Editing a nanobody against an elicitin

A tryptophan on a helix, with several threonines nearby, marked the site where a nanobody was modelled against elicitin from Lagenidium giganteum. All structures and effects on binding were computed, with none measured at the bench.

The target sequence was: MKLSVVTFAAIGLMASGIHAWSEEPCVFFERNKITRALTKLWGNSDVVACSNDSGYDITTASAGPTDEQLRNMCELDACKRVIKFIVSKDLPDCVFTTPSGVAKNMKGEAADFGPTCDALK

The starting nanobody sequence was: QVQLQESGGGLVQPGGSLRLSCAASGDISNILAMGWYRQSPGKQRELVATIINGEGTYHVYSVKGRFTISRENAKNAWYLQMNSLKPEDTGVYYCHAFLDVNRHSWGQGTQVTVSS

Structure prediction before any mutation:
């Protein structure tokens, strides 16, 4: 089956030095931890500054940033501080569903931000 | 479960005002944030304003100074006062309750149309 081959290839690549993030849904305690972190972000002044200055509101957007928004975020100290805060919370590696219905791994997306910004240089 | 009922949408001229209302019922004790989203034609649903329990309020930049979210605890209701309305504010406005990252409640939506 094509899925089995893709799964093996993806696992093999990730085991070779590329980190794979979980696609499993967050369980109750994981959701509680992420929920508490998110409530701190909505009122956070760096989140407000990042959203205003990049054009991408990381707490409310239903989709990922455009290429231009992402490049802007990579250059903004407020955005970098928000990402550093999220990384520091050591959130669980799991998937939750945003209000717009988008599946998101908050730990993985925050951890990948720095490398993504480096690749855009 | 939390049930949400919106009211107050309509047609208004640019510069006009509307007040949206949201009434909540059901298991409302666990609501952590309450707010309003909107969906403009051809776009995804996006946050407009929210009240975060224990933290305060947040308004997105495009509506700051024009819109005000408020709550009335005695009625389990929250409101969006919309002043100085622009054609860009046209869309369906949804009342929203956040219980945790996987548990959201939505109203049915109320149409706001800003047109001369």
């Amino acid at each position: 089956m094509k899925l089995s081959v893709v799964t093996f290839a993806a696992i093999g690549l990730m085991a070779s030095g590329i980190h794979a993030w979980s696609e499993e849904p967050c369980v109750f305690f994981e959701r509680n931890k992420i929920t508490r972190a998110l409530t701190k972000l909505w009122g956070n002044s760096d989140v407000v500054a990042c959203s205003n200055d990049s054009g991408y509101d990381i707490t409310t957007a239903s989709a990922g940033p455009t290429d231009e928004q992402l490049r802007n975020m990579c250059e903004l100290d407020a955005c970098k501080r928000v990402i550093k805060f999220i990384v520091s919370k050591d959130l669980p590696d799991c998937v939750f569903t945003t209000p717009s219905g988008v599946a998101k791994n908050m730990k993985g997306e925050a951890a990948d931000f720095g490398p993504t910004c480096d690749a855009l240089k | 479960q939390v049930q949400l009922q919106e009211s107050g949408g309509g047609l208004v001229q640019p510069g006009g005002s509307l007040r949206l209302s949201c009434a909540a019922s059901g298991d409302i004790s666990n609501i952590l944030a309450m707010g309003w989203y909107r969906q403009s034609p051809g776009k995804q649903r996006e946050l407009v304003a929210t009240i975060i329990n224990g933290e305060g309020t947040y308004h997105v930049y495009s509506v700051k100074g024009r819109f005000t979210i408020s709550r009335e605890n005695a009625k389990n209701a929250w409101y969006l006062q919309m002043n100085s309305l622009k054609p860009e504010d046209t869309g369906v406005y949804y009342c929203h309750a956040f219980l945790d990252v996987n548990r959201h409640s939505w109203g049915q939506g109320t149409q706001v149309t800003v047109s001369s």

Numbering ran sequentially along each chain, without an antibody scheme. CDR1, CDR2 and CDR3 were the binder's variable loops, supported by its framework.

The predicted outcome of F98K was a loss of binding relative to the starting design. In CDR3, F98 had rested against the target's T35, T39 and W42. The variant could not be placed reliably, so its contacts were unknown, but a flexible, charged lysine was probably a poor substitute for a flat ring.

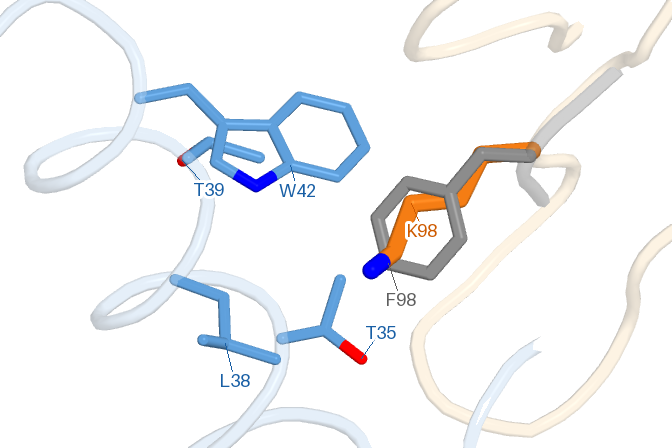
F98K overlaid on the earlier pose near target T35, T39 and W42, with the old side chain gray, the new one orange and target residues blue. Only one of the repeated predictions is pictured each time, with dashes for its possible hydrogen bonds; some don't hold up in repeat predictions, and the text doesn't count them.

What A33H+D100S did to modelled binding was weaken it. A33 in CDR1 had touched target W42, and D100 in CDR3 had touched target T35. Histidine may have crowded the tryptophan, but with paired edits and no dependable structure, neither could be blamed alone.

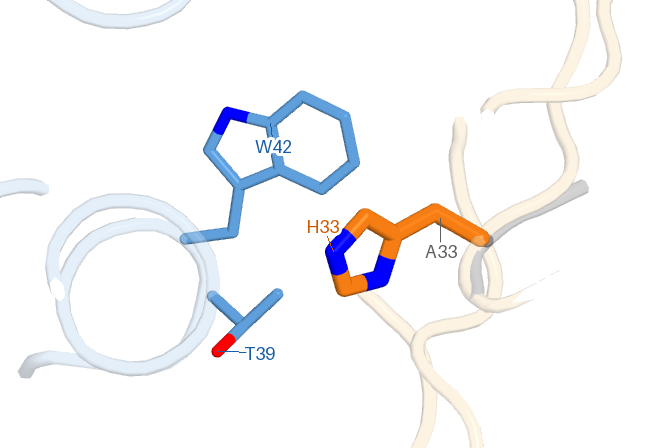
A33H overlaid on the earlier pose, beside target T39 and W42.

Against the best design so far, still the starting one, E55K+L99Y was predicted to be worse. E55 in CDR2 had formed a salt bridge with target K40, while L99 in CDR3 had only grazed target T35. Repulsion between lysines was plausible, though the variant's position was uncertain and the tyrosine could also have mattered.

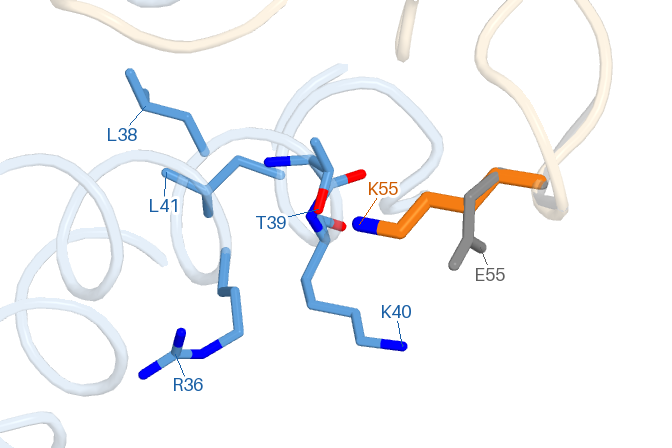
E55K overlaid on the earlier pose, near target R36, T39 and K40.

In terms of computed binding, V101L was a step backward. V101 in CDR3 had nestled among the target's R31, I34, T35, L38 and F96, its backbone hydrogen-bonded to T35. No clear pose emerged with leucine, which is also nonpolar but longer, suggesting limited room.

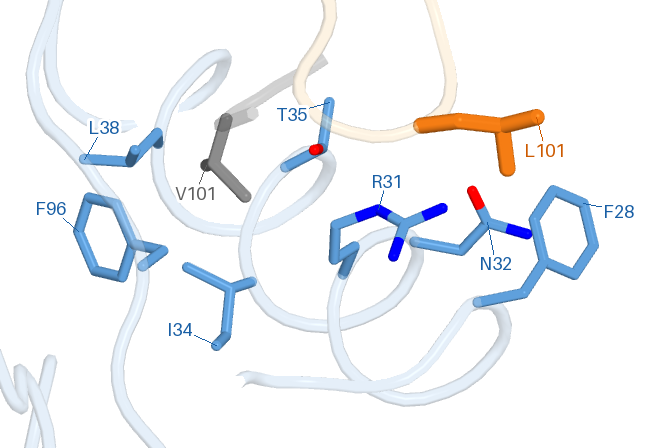
V101L overlaid on the earlier pose, among target R31, I34, T35, L38 and F96.

The outcome of E55Y was a predicted loss of binding. A neutral tyrosine could not reproduce the glutamate's salt bridge to target K40. The lost charge or the added bulk might have been responsible, but the complex was too uncertain to tell.

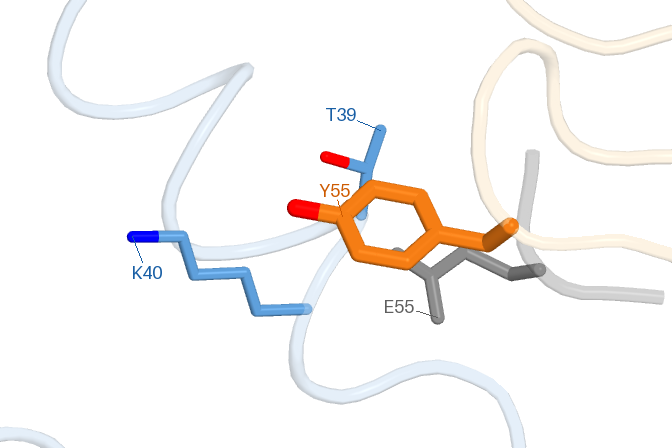
E55Y beside target T39 and K40.

I52K weakened the expected binding. I52 in CDR2 had lain against target W42. The lysine variant found no convincing placement, perhaps because it traded a nonpolar contact for a positive charge near target K40.

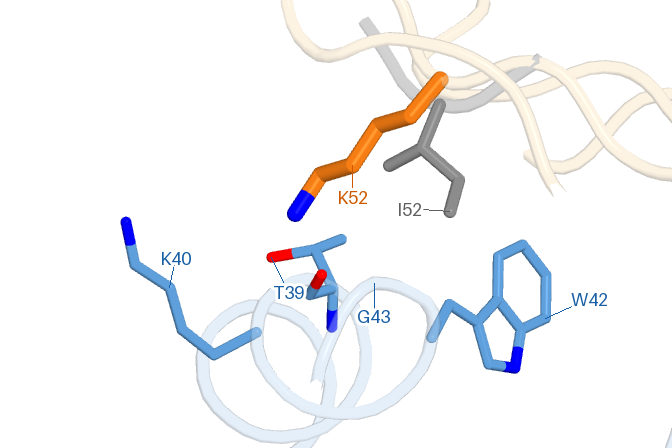
I52K overlaid on the earlier pose, near target K40, W42 and G43.

Compared with the starting design, D100Q came out worse in the prediction. D100 had contacted target T35, and the longer, neutral glutamine left the pose unresolved. Both variants lacking this aspartate had lost ground, hinting that it supported the loop, although its contact did not explain why.

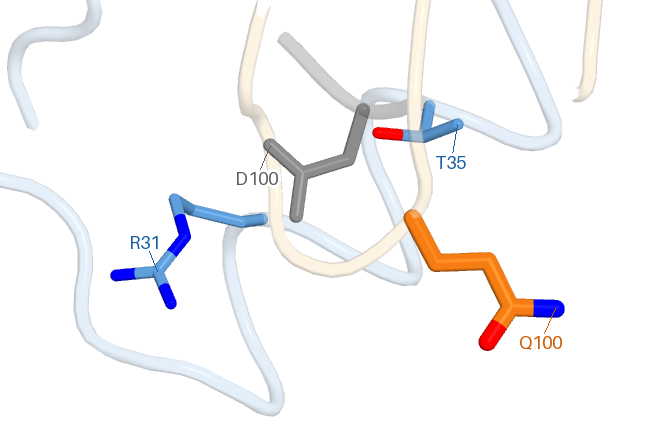
D100Q overlaid on the earlier pose, beside target R31 and T35.

For predicted binding, N102A was an improvement. N102 in CDR3 had leaned on target R31 and hydrogen-bonded to the backbone of target T97, whereas alanine only brushed these residues and target T98 and P99. The binder shifted, bringing its Q44, H96 and F98 against target G55, T60 and L38, respectively, and giving up the salt bridge from E55. The smaller side chain may have allowed a better overall fit. N102A was carried forward.

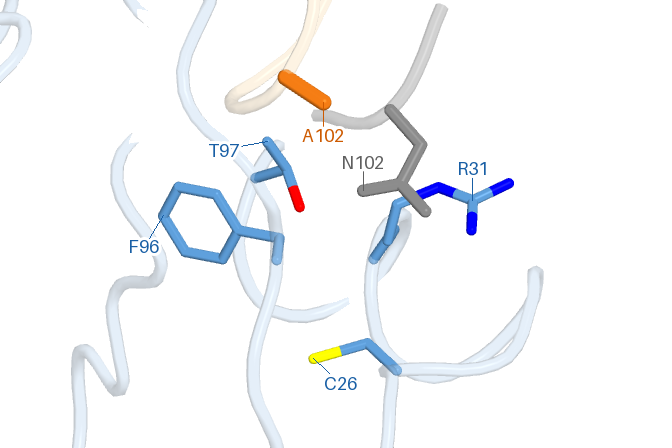
N102A near target R31, F96 and T97.

The computed outcome of A33L was no real change in binding relative to the N102A design. Leucine kept the contact with target W42, but binder I52, H96 and F98 lost theirs with target W42, T60 and L38, respectively. Those losses may have offset any benefit of extra bulk, and the edit was not kept.

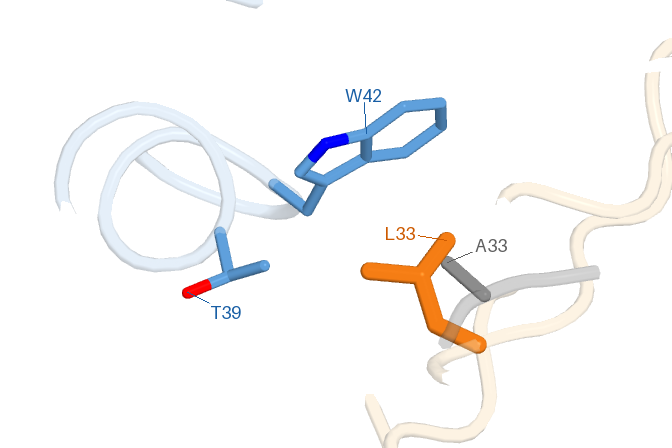
A33L beside target T39 and W42.

What F98Y did to predicted binding was weaken it greatly. In the best design so far, F98 lay against target T35, L38 and W42. Adding just a hydroxyl left no trustworthy pose, suggesting that the ring's tip lacked room or a partner for a polar group.

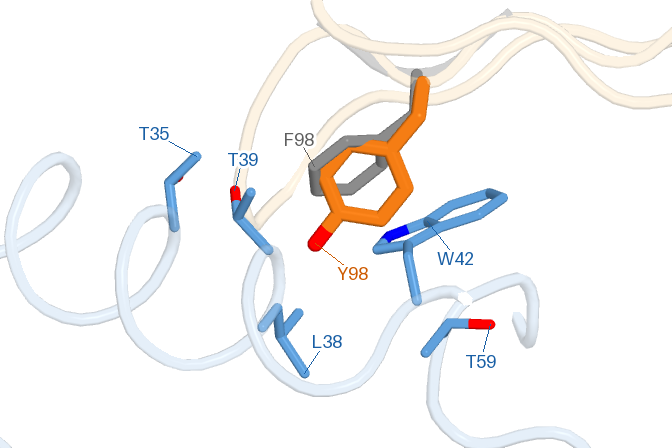
F98Y overlaid on the earlier pose, among target T35, L38, W42 and T59.

Against the best design so far, A33V was predicted to be better. Valine still met target W42, while binder Q44 gained a hydrogen bond to the backbone of target N52 and binder F98 lost touch with target L38. Unlike leucine, valine preserved the contact between binder I52 and the tryptophan, so it probably filled space without displacing its neighbour. It was kept alongside N102A.

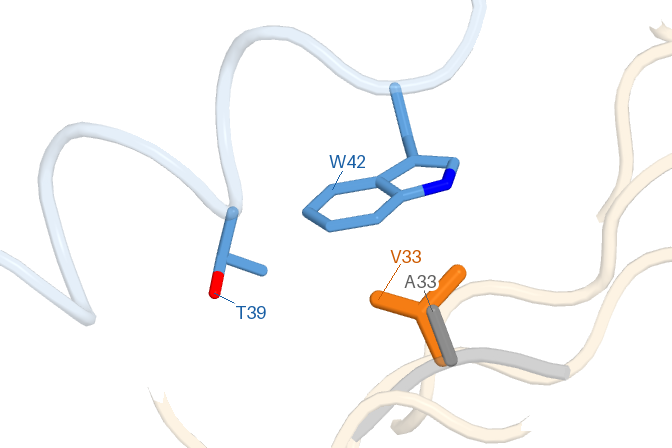
A33V beside target T39 and W42.

In terms of modelled binding, H104Q was a step forward. H104 in CDR3 had rested on target T60 and P99, whereas glutamine hydrogen-bonded to the backbone of target T59. Its flexible amide seemed to suit that backbone well enough to outweigh the loss of the bond from binder Q44 to target N52. H104Q joined the retained edits.

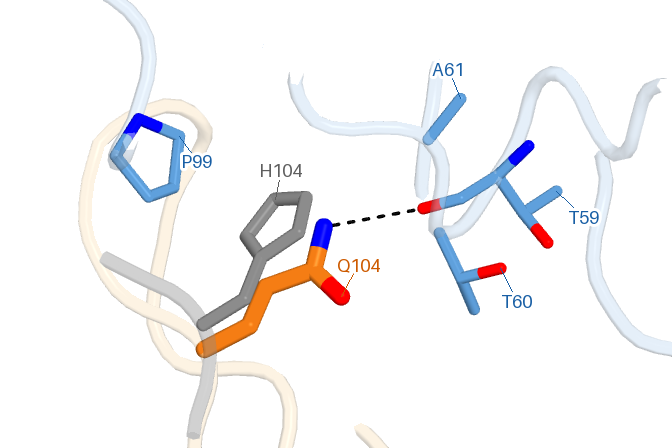
H104Q near target T59, T60 and P99.

The outcome of V101N was a large predicted loss of binding. Valine had sat against target I34, T35, L38 and F96, and the variant could not be positioned with confidence. Asparagine is similar in size but polar. Together with the leucine result, this suggested that both shape and nonpolar character mattered here.

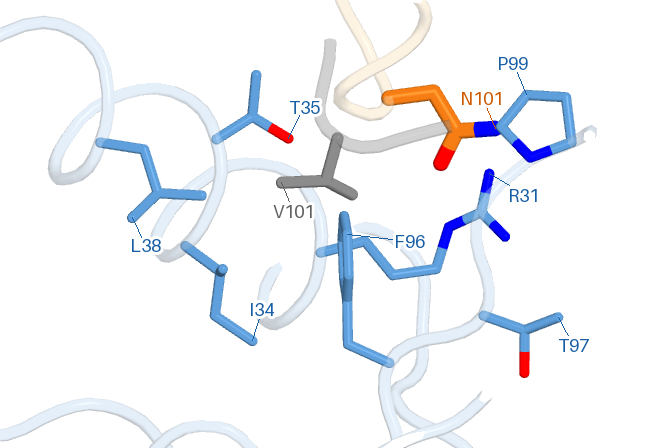
V101N among target I34, T35, L38 and F96.

N53S+Y58F strengthened the computed binding. Both edits lay in CDR2, where neither residue at position 53 made a lasting target contact. Y58 had touched target G43 and V48, and F58 added target S45, while binder V101 lost contact with target L38. Shedding the hydroxyl may have let the ring settle better, but serine could have influenced the loop, so neither earned sole credit. Both were carried forward.

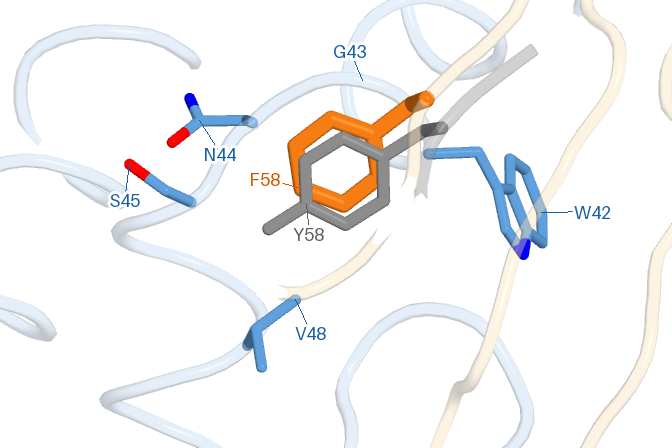
Y58F beside target G43, S45 and V48.

Set against the best design so far, F98T+A102M was predicted to be far worse. F98 had covered target T35, T39 and W42, while A102 had scarcely reached target T97 and P99. No reliable complex resulted. Threonine probably left a gap and methionine may have crowded the loop, but their effects could not be separated.

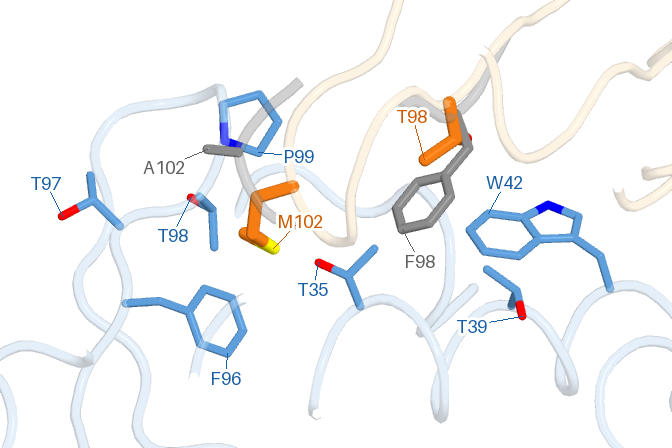
F98T+A102M overlaid on the earlier pose, near target T35, W42, T97 and P99.

For expected binding, F98D+A102D was a long step backward. It put negative charges in place of the ring against target W42 and the small alanine near target T97 and P99. The pose was undetermined, but burying either charge without a partner would likely have been costly.

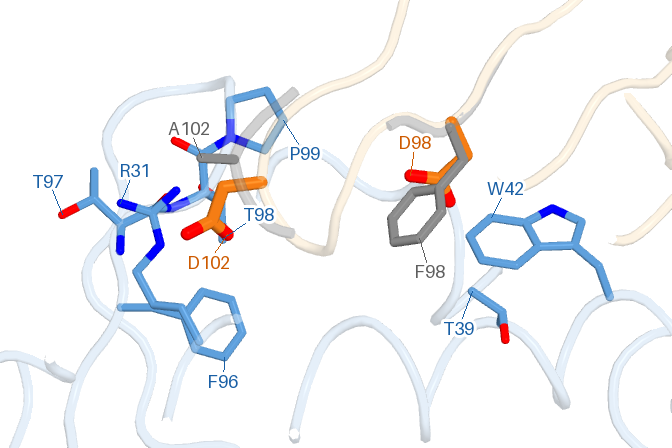
F98D+A102D overlaid on the earlier pose, near target T39, W42, T97 and P99.

The best design overall carried A33V+N53S+Y58F+N102A+H104Q and was predicted to bind far better than the start.

Its sequence was: QVQLQESGGGLVQPGGSLRLSCAASGDISNILVMGWYRQSPGKQRELVATIISGEGTFHVYSVKGRFTISRENAKNAWYLQMNSLKPEDTGVYYCHAFLDVARQSWGQGTQVTVSS

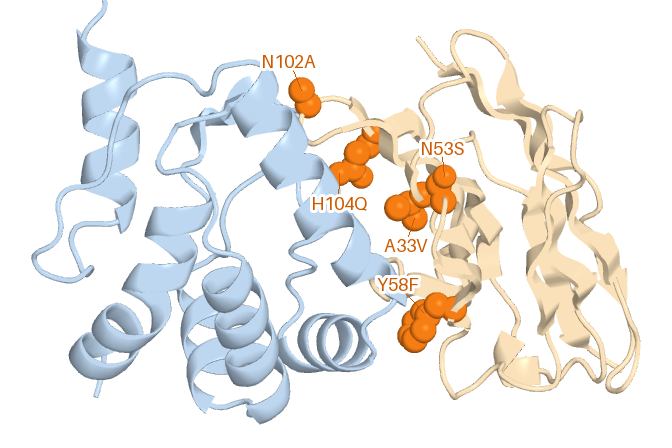
The final complex, with the target pale blue, the binder pale orange and side chains differing from the start as orange spheres.

In this confidently modelled interface, target W42 was surrounded by binder V33, T50, I52, H96 and F98, and formed a hydrogen bond with framework Y37. Binder V101 lay against target I34, T35 and F96, and the salt bridge from binder E55 to target K40 was present again.

The predictions therefore favored a binder with closely fitted nonpolar side chains: phenylalanine at 98, valine at 33 and isoleucine at 52 around the tryptophan, and valine at 101. Beyond these, they favored a small alanine at 102, a glutamine at 104 able to reach the target backbone, phenylalanine at 58 together with serine at 53, and the original acidic residues at 55 and 100. They argued against polar or charged replacements at 98, even an added hydroxyl, against lysine at 52, and against a longer or polar side chain at 101.